# Fitting a nanobody to a DUF4926 domain

How does a binder grip a surface crowded with carboxylates when an arginine and several nonpolar side chains sit among them? That is the chemical problem posed by this site on a bacterial DUF4926 domain-containing protein. All structures and binding outcomes here come from computation, not measurement.

Target sequence: MQTPASNIEFAICITAEEGGDLEVCKLYQVLPDAEAQEVGCLRVIDESGEDYLYPENHFVIIKLPETVQVQLLAVRP

Starting nanobody: EVQLVESGGGLVQPGGSLRLSCAASGFTSSIRTMAWFRQAPGKEREFVAESKPTGRVNYGASVVGRFTMSRDDSKNTVYLQMNSLRAEDTAVYYCAARVSYGRYGFTYYWGQGTLVTVSS

Co-folded model of the target and the binder:
């Protein structure tokens, strides 16, 4: 594949643990991680600002146009 | 050369406890994400726990509340304390290191695994 930097995805959380670092109906960045896929997980940057593995069925993957992805990444610290 | 060596596996009765260790060597930096995965016979590999260099740990739903992951950076070792073991915890447990390079690049390194059997 020609675009390793374009493997960034986004997902909306639909299931969250009480008191955890995810909020239902909120958009989160998903990092590429083939090992996460192997275990049925997504690697998600949660509210802590760090990336962790979460069950993939707790999210709905959203495909965004590349220009939207760039804009979203630019406004995140 | 990078090596991850798990130890501490064995046979234990339901309700029992075991502590797994994973000694890391050959890494150029001690700052890395460490994790535990497991694979039971005939099943897909399952996420167990992941520890960031900051010390924060995230757990798989099937083990939360029963397993505790910790790290001792002075010994370059991570641990998995497994309590209240059940038959469904029987698996080969793998230690892994996720090492980042560049903005989005990463590599996983894997140990050989240690067998945990929970049986009467």

Numbering runs sequentially along each chain, with no antibody scheme. Residues belong to the binder unless marked as the target's. Each round mutates the running best, initially the starting nanobody, and is compared with it.

## Round 1: K52Q+R98E

Problem: Does K52Q+R98E give better predicted affinity than the running best has?

Solution: No, poorer, and no reliable pose emerges. K52 in CDR2 and R98 in CDR3 both form salt bridges with target D51, and R98 also pairs with target D33. Removing two positive charges and adding a negative one plausibly suits this acidic patch badly, though neither mutation can be singled out.

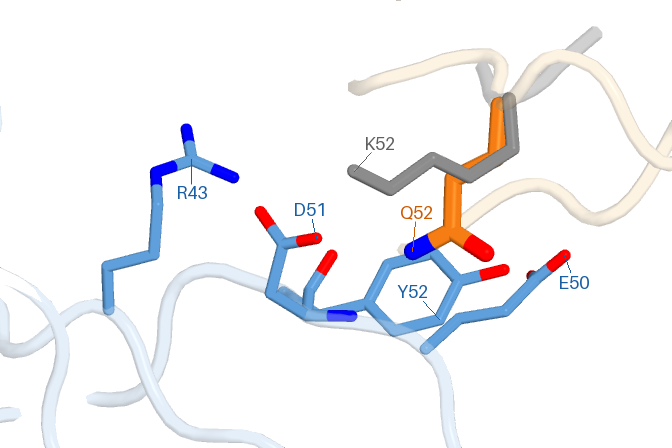
K52Q overlaid on the earlier pose near target R43, E50, D51 and Y52, with the old side chain gray, the new one orange and target residues blue. In every panel, a dashed line is a polar contact in that particular model; the description keeps to bonds found in a majority of the models.

## Round 2: F106W+Y108R

Problem: Is predicted binding enhanced by F106W+Y108R?

Solution: No, diminished. In CDR3, F106 rests on target D33, while Y108 hydrogen-bonds to target D33 and R43. Extra bulk or a positive charge near that arginine could be responsible, but the variant's placement is too uncertain to tell.

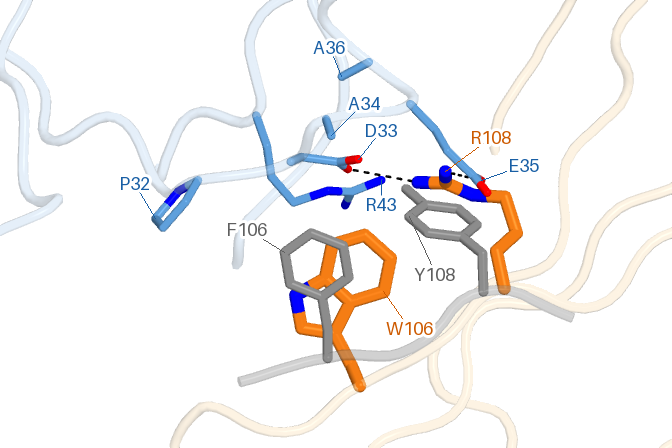
F106W+Y108R beside target D33, E35 and R43.

## Round 3: E50R+Y104S

Problem: Does E50R+Y104S gain or lose predicted affinity?

Solution: It loses affinity and has no dependable pose. E50 in CDR2 forms a salt bridge with target R43, whereas Y104 in CDR3 only grazes target P32. Charge reversal is the natural suspect, although the mutations are not separated.

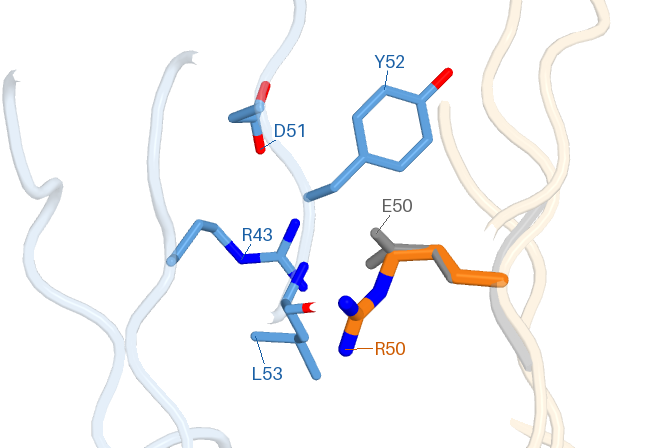
E50R overlaid on the earlier pose near target R43 and L53.

## Round 4: R56I

Problem: Is R56I tolerated without loss of predicted affinity?

Solution: No, affinity is lost, and the docking becomes uncertain. R56 in CDR2 forms a salt bridge with target D21 and hydrogen bonds with target S48 and Y52. Isoleucine's side chain can make none of these.

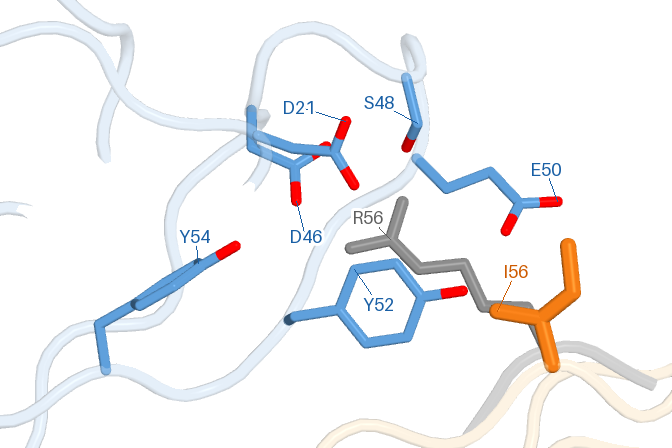
R56I overlaid on the earlier pose near target D21, S48 and Y52.

## Round 5: R56L

Problem: Is R56L likely to hurt the interaction?

Solution: Yes, the prediction is that it hurts. Leucine branches farther from the backbone than isoleucine, yet it too yields no trustworthy pose. Nonpolar bulk may fit poorly among these polar groups.

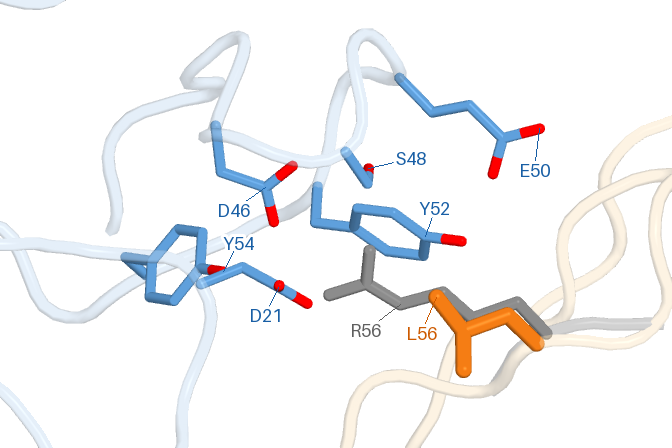
R56L overlaid on the earlier pose near target D21, S48 and Y52.

## Round 6: R56D

Problem: Is R56D positive, negative or null for predicted affinity?

Solution: Negative, most likely. The binding geometry is unresolved, but a carboxylate replacing arginine could be repelled by target D21.

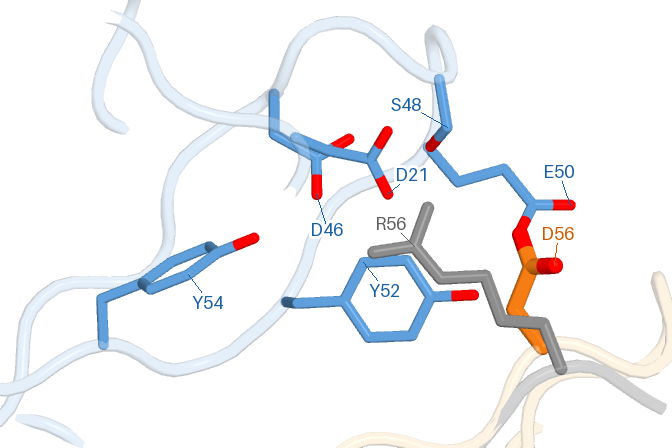
R56D overlaid on the earlier pose near target D21 and D46.

## Round 7: Y108M

Problem: Does Y108M improve on the running best's predicted affinity?

Solution: No, affinity is poorer, with no convincing pose. Methionine lacks both the hydroxyl and the flat ring that lies against target D33 and E35, so either loss could matter.

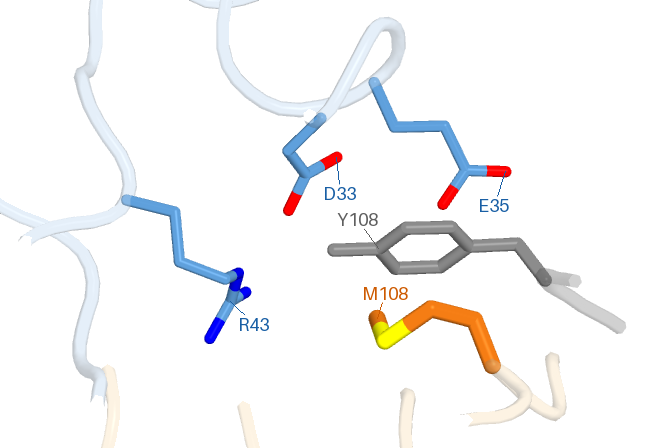
Y108M beside target D33, E35 and R43.

## Round 8: F106W+Y108F

Problem: Does F106W+Y108F enhance modelled binding?

Solution: No, binding is diminished and the pose is doubtful. Both positions stay aromatic, but 106 grows beside target D33 and 108 loses its hydroxyl. Tryptophan has now appeared in two weaker variants, never alone.

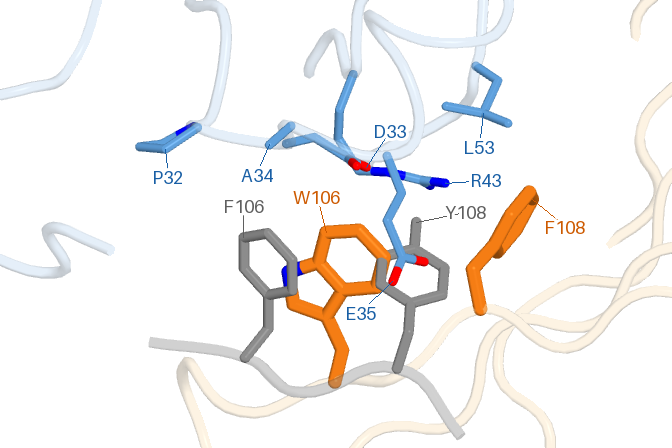
F106W+Y108F beside target D33, R43 and L53.

## Round 9: Y104K+Y108F

Problem: Is affinity predicted to rise or fall with Y104K+Y108F?

Solution: It falls. Lysine adds charge at the interface's edge, near target P32, while phenylalanine gives up tyrosine's side-chain hydrogen bonds. With no credible pose, the cause stays open.

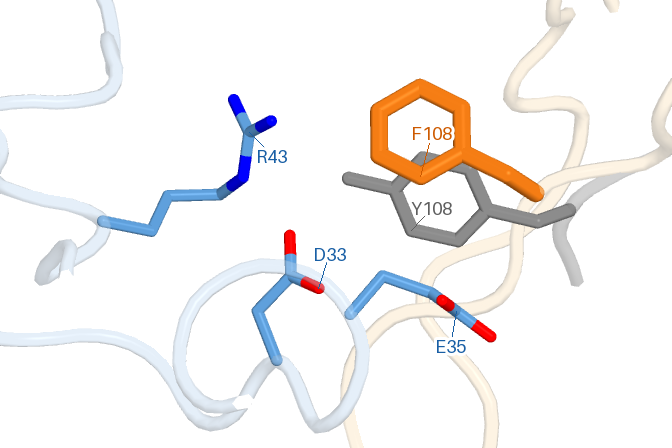
Y108F overlaid on the earlier pose near target D33, E35 and R43.

## Round 10: R56Y+Y108V

Problem: Can the binder tolerate R56Y+Y108V?

Solution: No, predicted affinity is lost, along with any clear placement. The pair removes the charge facing target D21 and the ring against target E35, and either change might contribute.

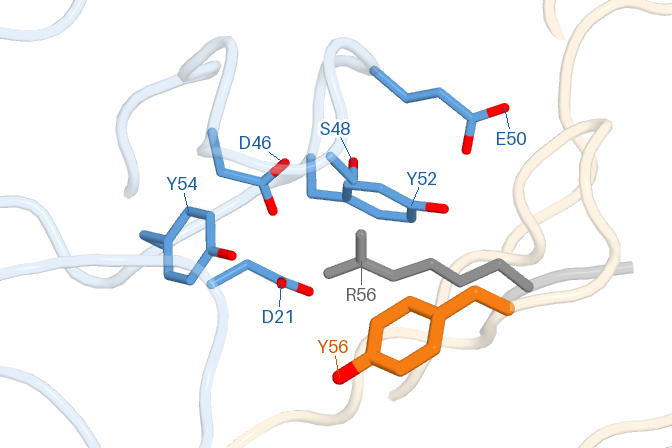
R56Y overlaid on the earlier pose near target D21 and Y52.

## Round 11: R56G

Problem: Would you expect R56G to hurt the interaction?

Solution: No, it is predicted to stay about the same, and the running best stands. Glycine merely brushes target Y52, while R32 in CDR1 gains a salt bridge with target D51. Arginine's contacts are therefore dispensable here. Perhaps the earlier replacements introduce unsuitable side chains, or glycine's flexibility lets the binder compensate.

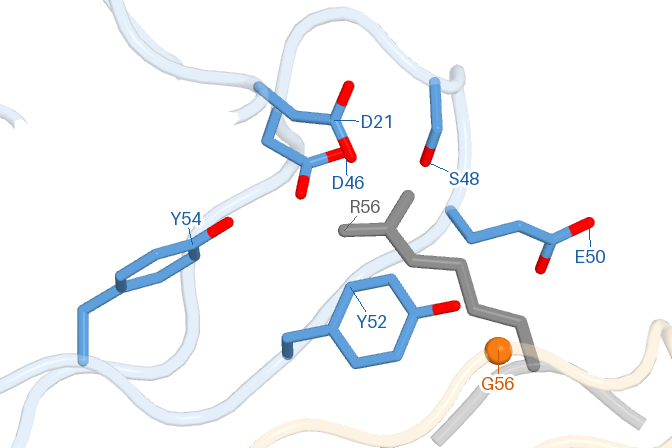
R56G beside target D21, S48 and Y52.

## Round 12: K52T

Problem: How would you rate K52T: positive, negative or null?

Solution: Negative, by prediction, and no firm pose is found. Lysine packs along target E50, D51 and Y52, binding D51 through both its charge and a hydrogen bond to the backbone. Threonine is probably too short and, being neutral, cannot supply the salt bridge.

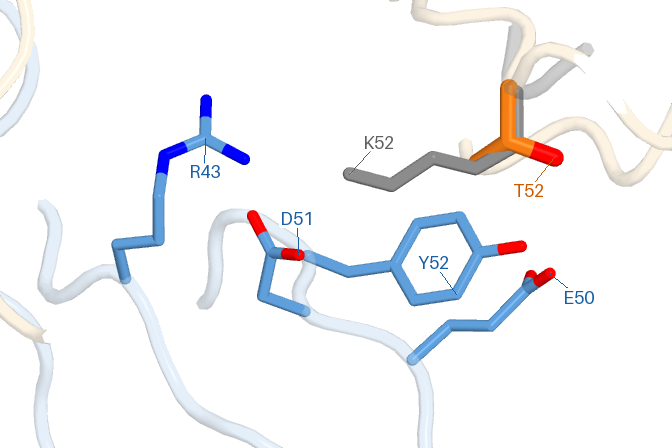
K52T overlaid on the earlier pose near target E50, D51 and Y52.

## Round 13: R98Q

Problem: Does R98Q give better predicted affinity than the running best has?

Solution: Yes, far better, and it becomes the running best. Arginine bridges target D33 and D51 but also presses against target R43. Glutamine hydrogen-bonds to target D33 without that like-charge encounter, which plausibly explains the gain.

Elsewhere, R32 pairs with target D51, though it now nears target R43 itself, and framework F37 reaches target C41. Framework R45 and W110 lose their contacts with target E35.

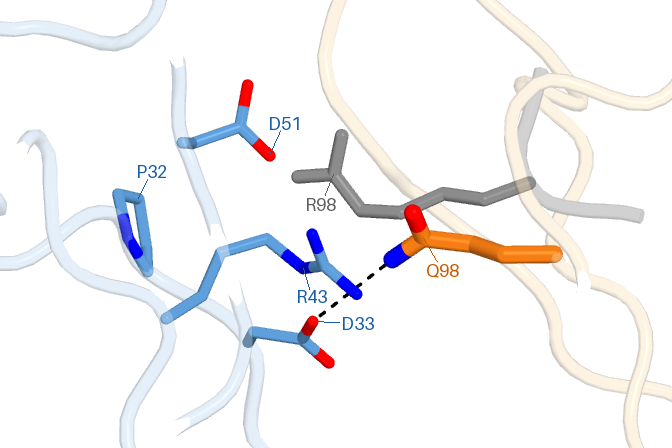
R98Q beside target D33, R43 and D51.

## Round 14: T33S+Q98I

Problem: Is predicted binding enhanced by T33S+Q98I?

Solution: Yes, enhanced, and both mutations are carried forward. Position 33 in CDR1 skims target R43 before and after. Isoleucine gives up the hydrogen bond to target D33 and only lightly meets target R43 and L53. Meanwhile N58 gains packing on target Y54, and F106 on target D33 and R43. The binder may be seating better, but neither mutation alone can be credited.

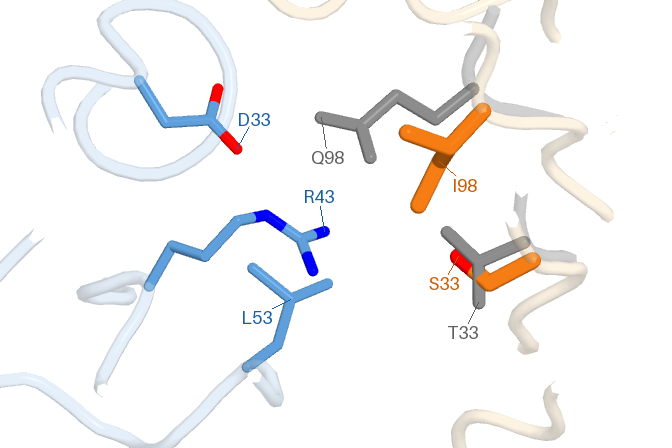
T33S+Q98I beside target D33, R43 and L53.

## Round 15: Y108F

Problem: Does Y108F gain or lose predicted affinity?

Solution: Neither; affinity is about unchanged, so the running best keeps tyrosine. Phenylalanine loses the hydrogen bonds to target D33 and R43, retains a backbone hydrogen bond to target E35 and packing on target E35 and A36, and reaches target L53. The new packing may offset the missing hydroxyl.

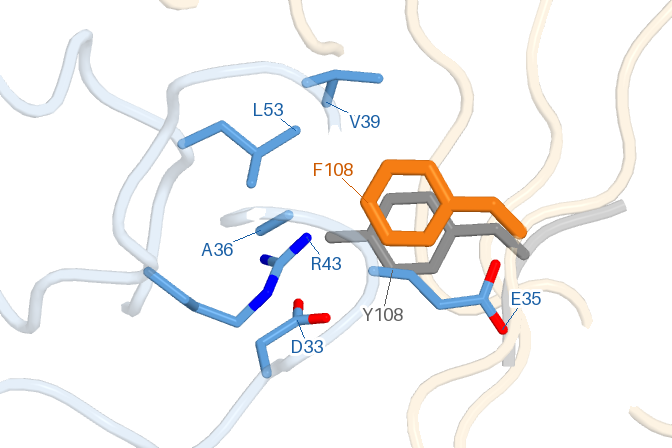
Y108F beside target E35, A36 and L53.

## Round 16: I98R

Problem: Is I98R tolerated without loss of predicted affinity?

Solution: No, affinity is lost, and isoleucine stays. Arginine regains its salt bridge with target D51 but again crowds target R43. The pose shifts, and F37 loses its packing on target C41 and L53. This supports the inference that positive charge here costs more than it earns.

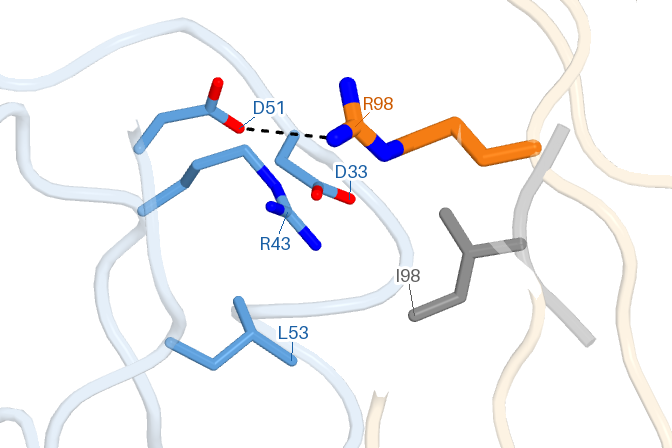
I98R beside target R43, D51 and L53.

## Round 17: R32H+Y108F

Problem: Is R32H+Y108F likely to hurt the interaction?

Solution: No, it is predicted to help, and both mutations are kept. Histidine, mostly uncharged at neutral pH, replaces the salt bridge to target D51 with a hydrogen bond and removes the like charge near target R43. F108 again trades side-chain hydrogen bonds for packing on target L53. Since Y108F alone changes little in this same background, R32H probably drives the gain.

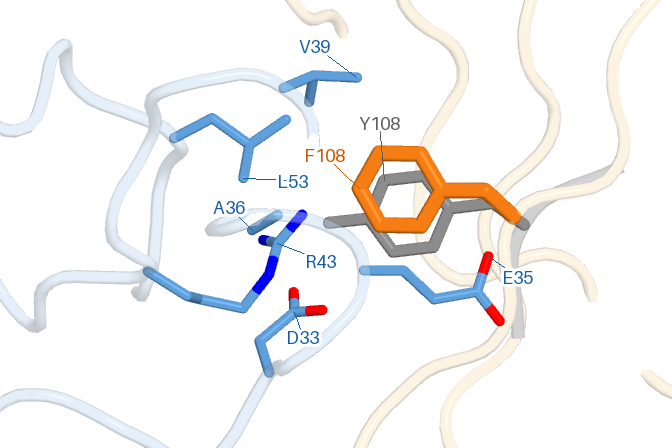
Y108F beside target E35, A36, R43 and L53.

## The resulting design

The overall best carries R32H+T33S+R98I+Y108F. Its interface is modelled with confidence, and its predicted binding is far better than the starting nanobody's.

Final nanobody: EVQLVESGGGLVQPGGSLRLSCAASGFTSSIHSMAWFRQAPGKEREFVAESKPTGRVNYGASVVGRFTMSRDDSKNTVYLQMNSLRAEDTAVYYCAAIVSYGRYGFTFYWGQGTLVTVSS

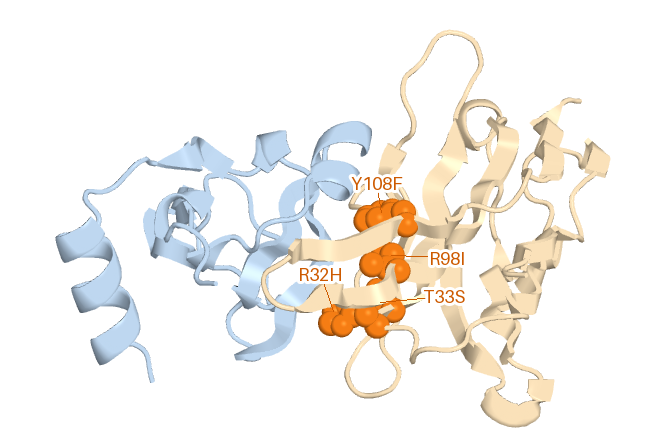
The whole final complex, with the target pale blue, the binder pale orange and side chains that differ from the start as orange spheres.

## What this target wants

The predictions favor careful placement of charge around target R43. Position 98 does best uncharged, as glutamine or, alongside S33, isoleucine. Position 32 appears to prefer histidine, which still hydrogen-bonds to target D51.

CDR2 supplies the salt bridges in the final model: binder E50 pairs with target R43, K52 with target E50 and D51, and R56 with target D21 and D46. N58 hydrogen-bonds to the backbone of target L53.

Aromatic side chains supply much of the packing. Framework F37, F47 and W110 together cover target V39, C41 and L53, while F106 lies on target L31, D33 and R43. Position 108 accepts tyrosine or, in the later background, phenylalanine.

The predictions disfavor arginine at 98, threonine at 52, methionine at 108, and isoleucine, leucine or aspartate at 56, although glycine is tolerated there. Acidic as this site is, a salt bridge seems a poor bargain when it brings a positive charge against target R43.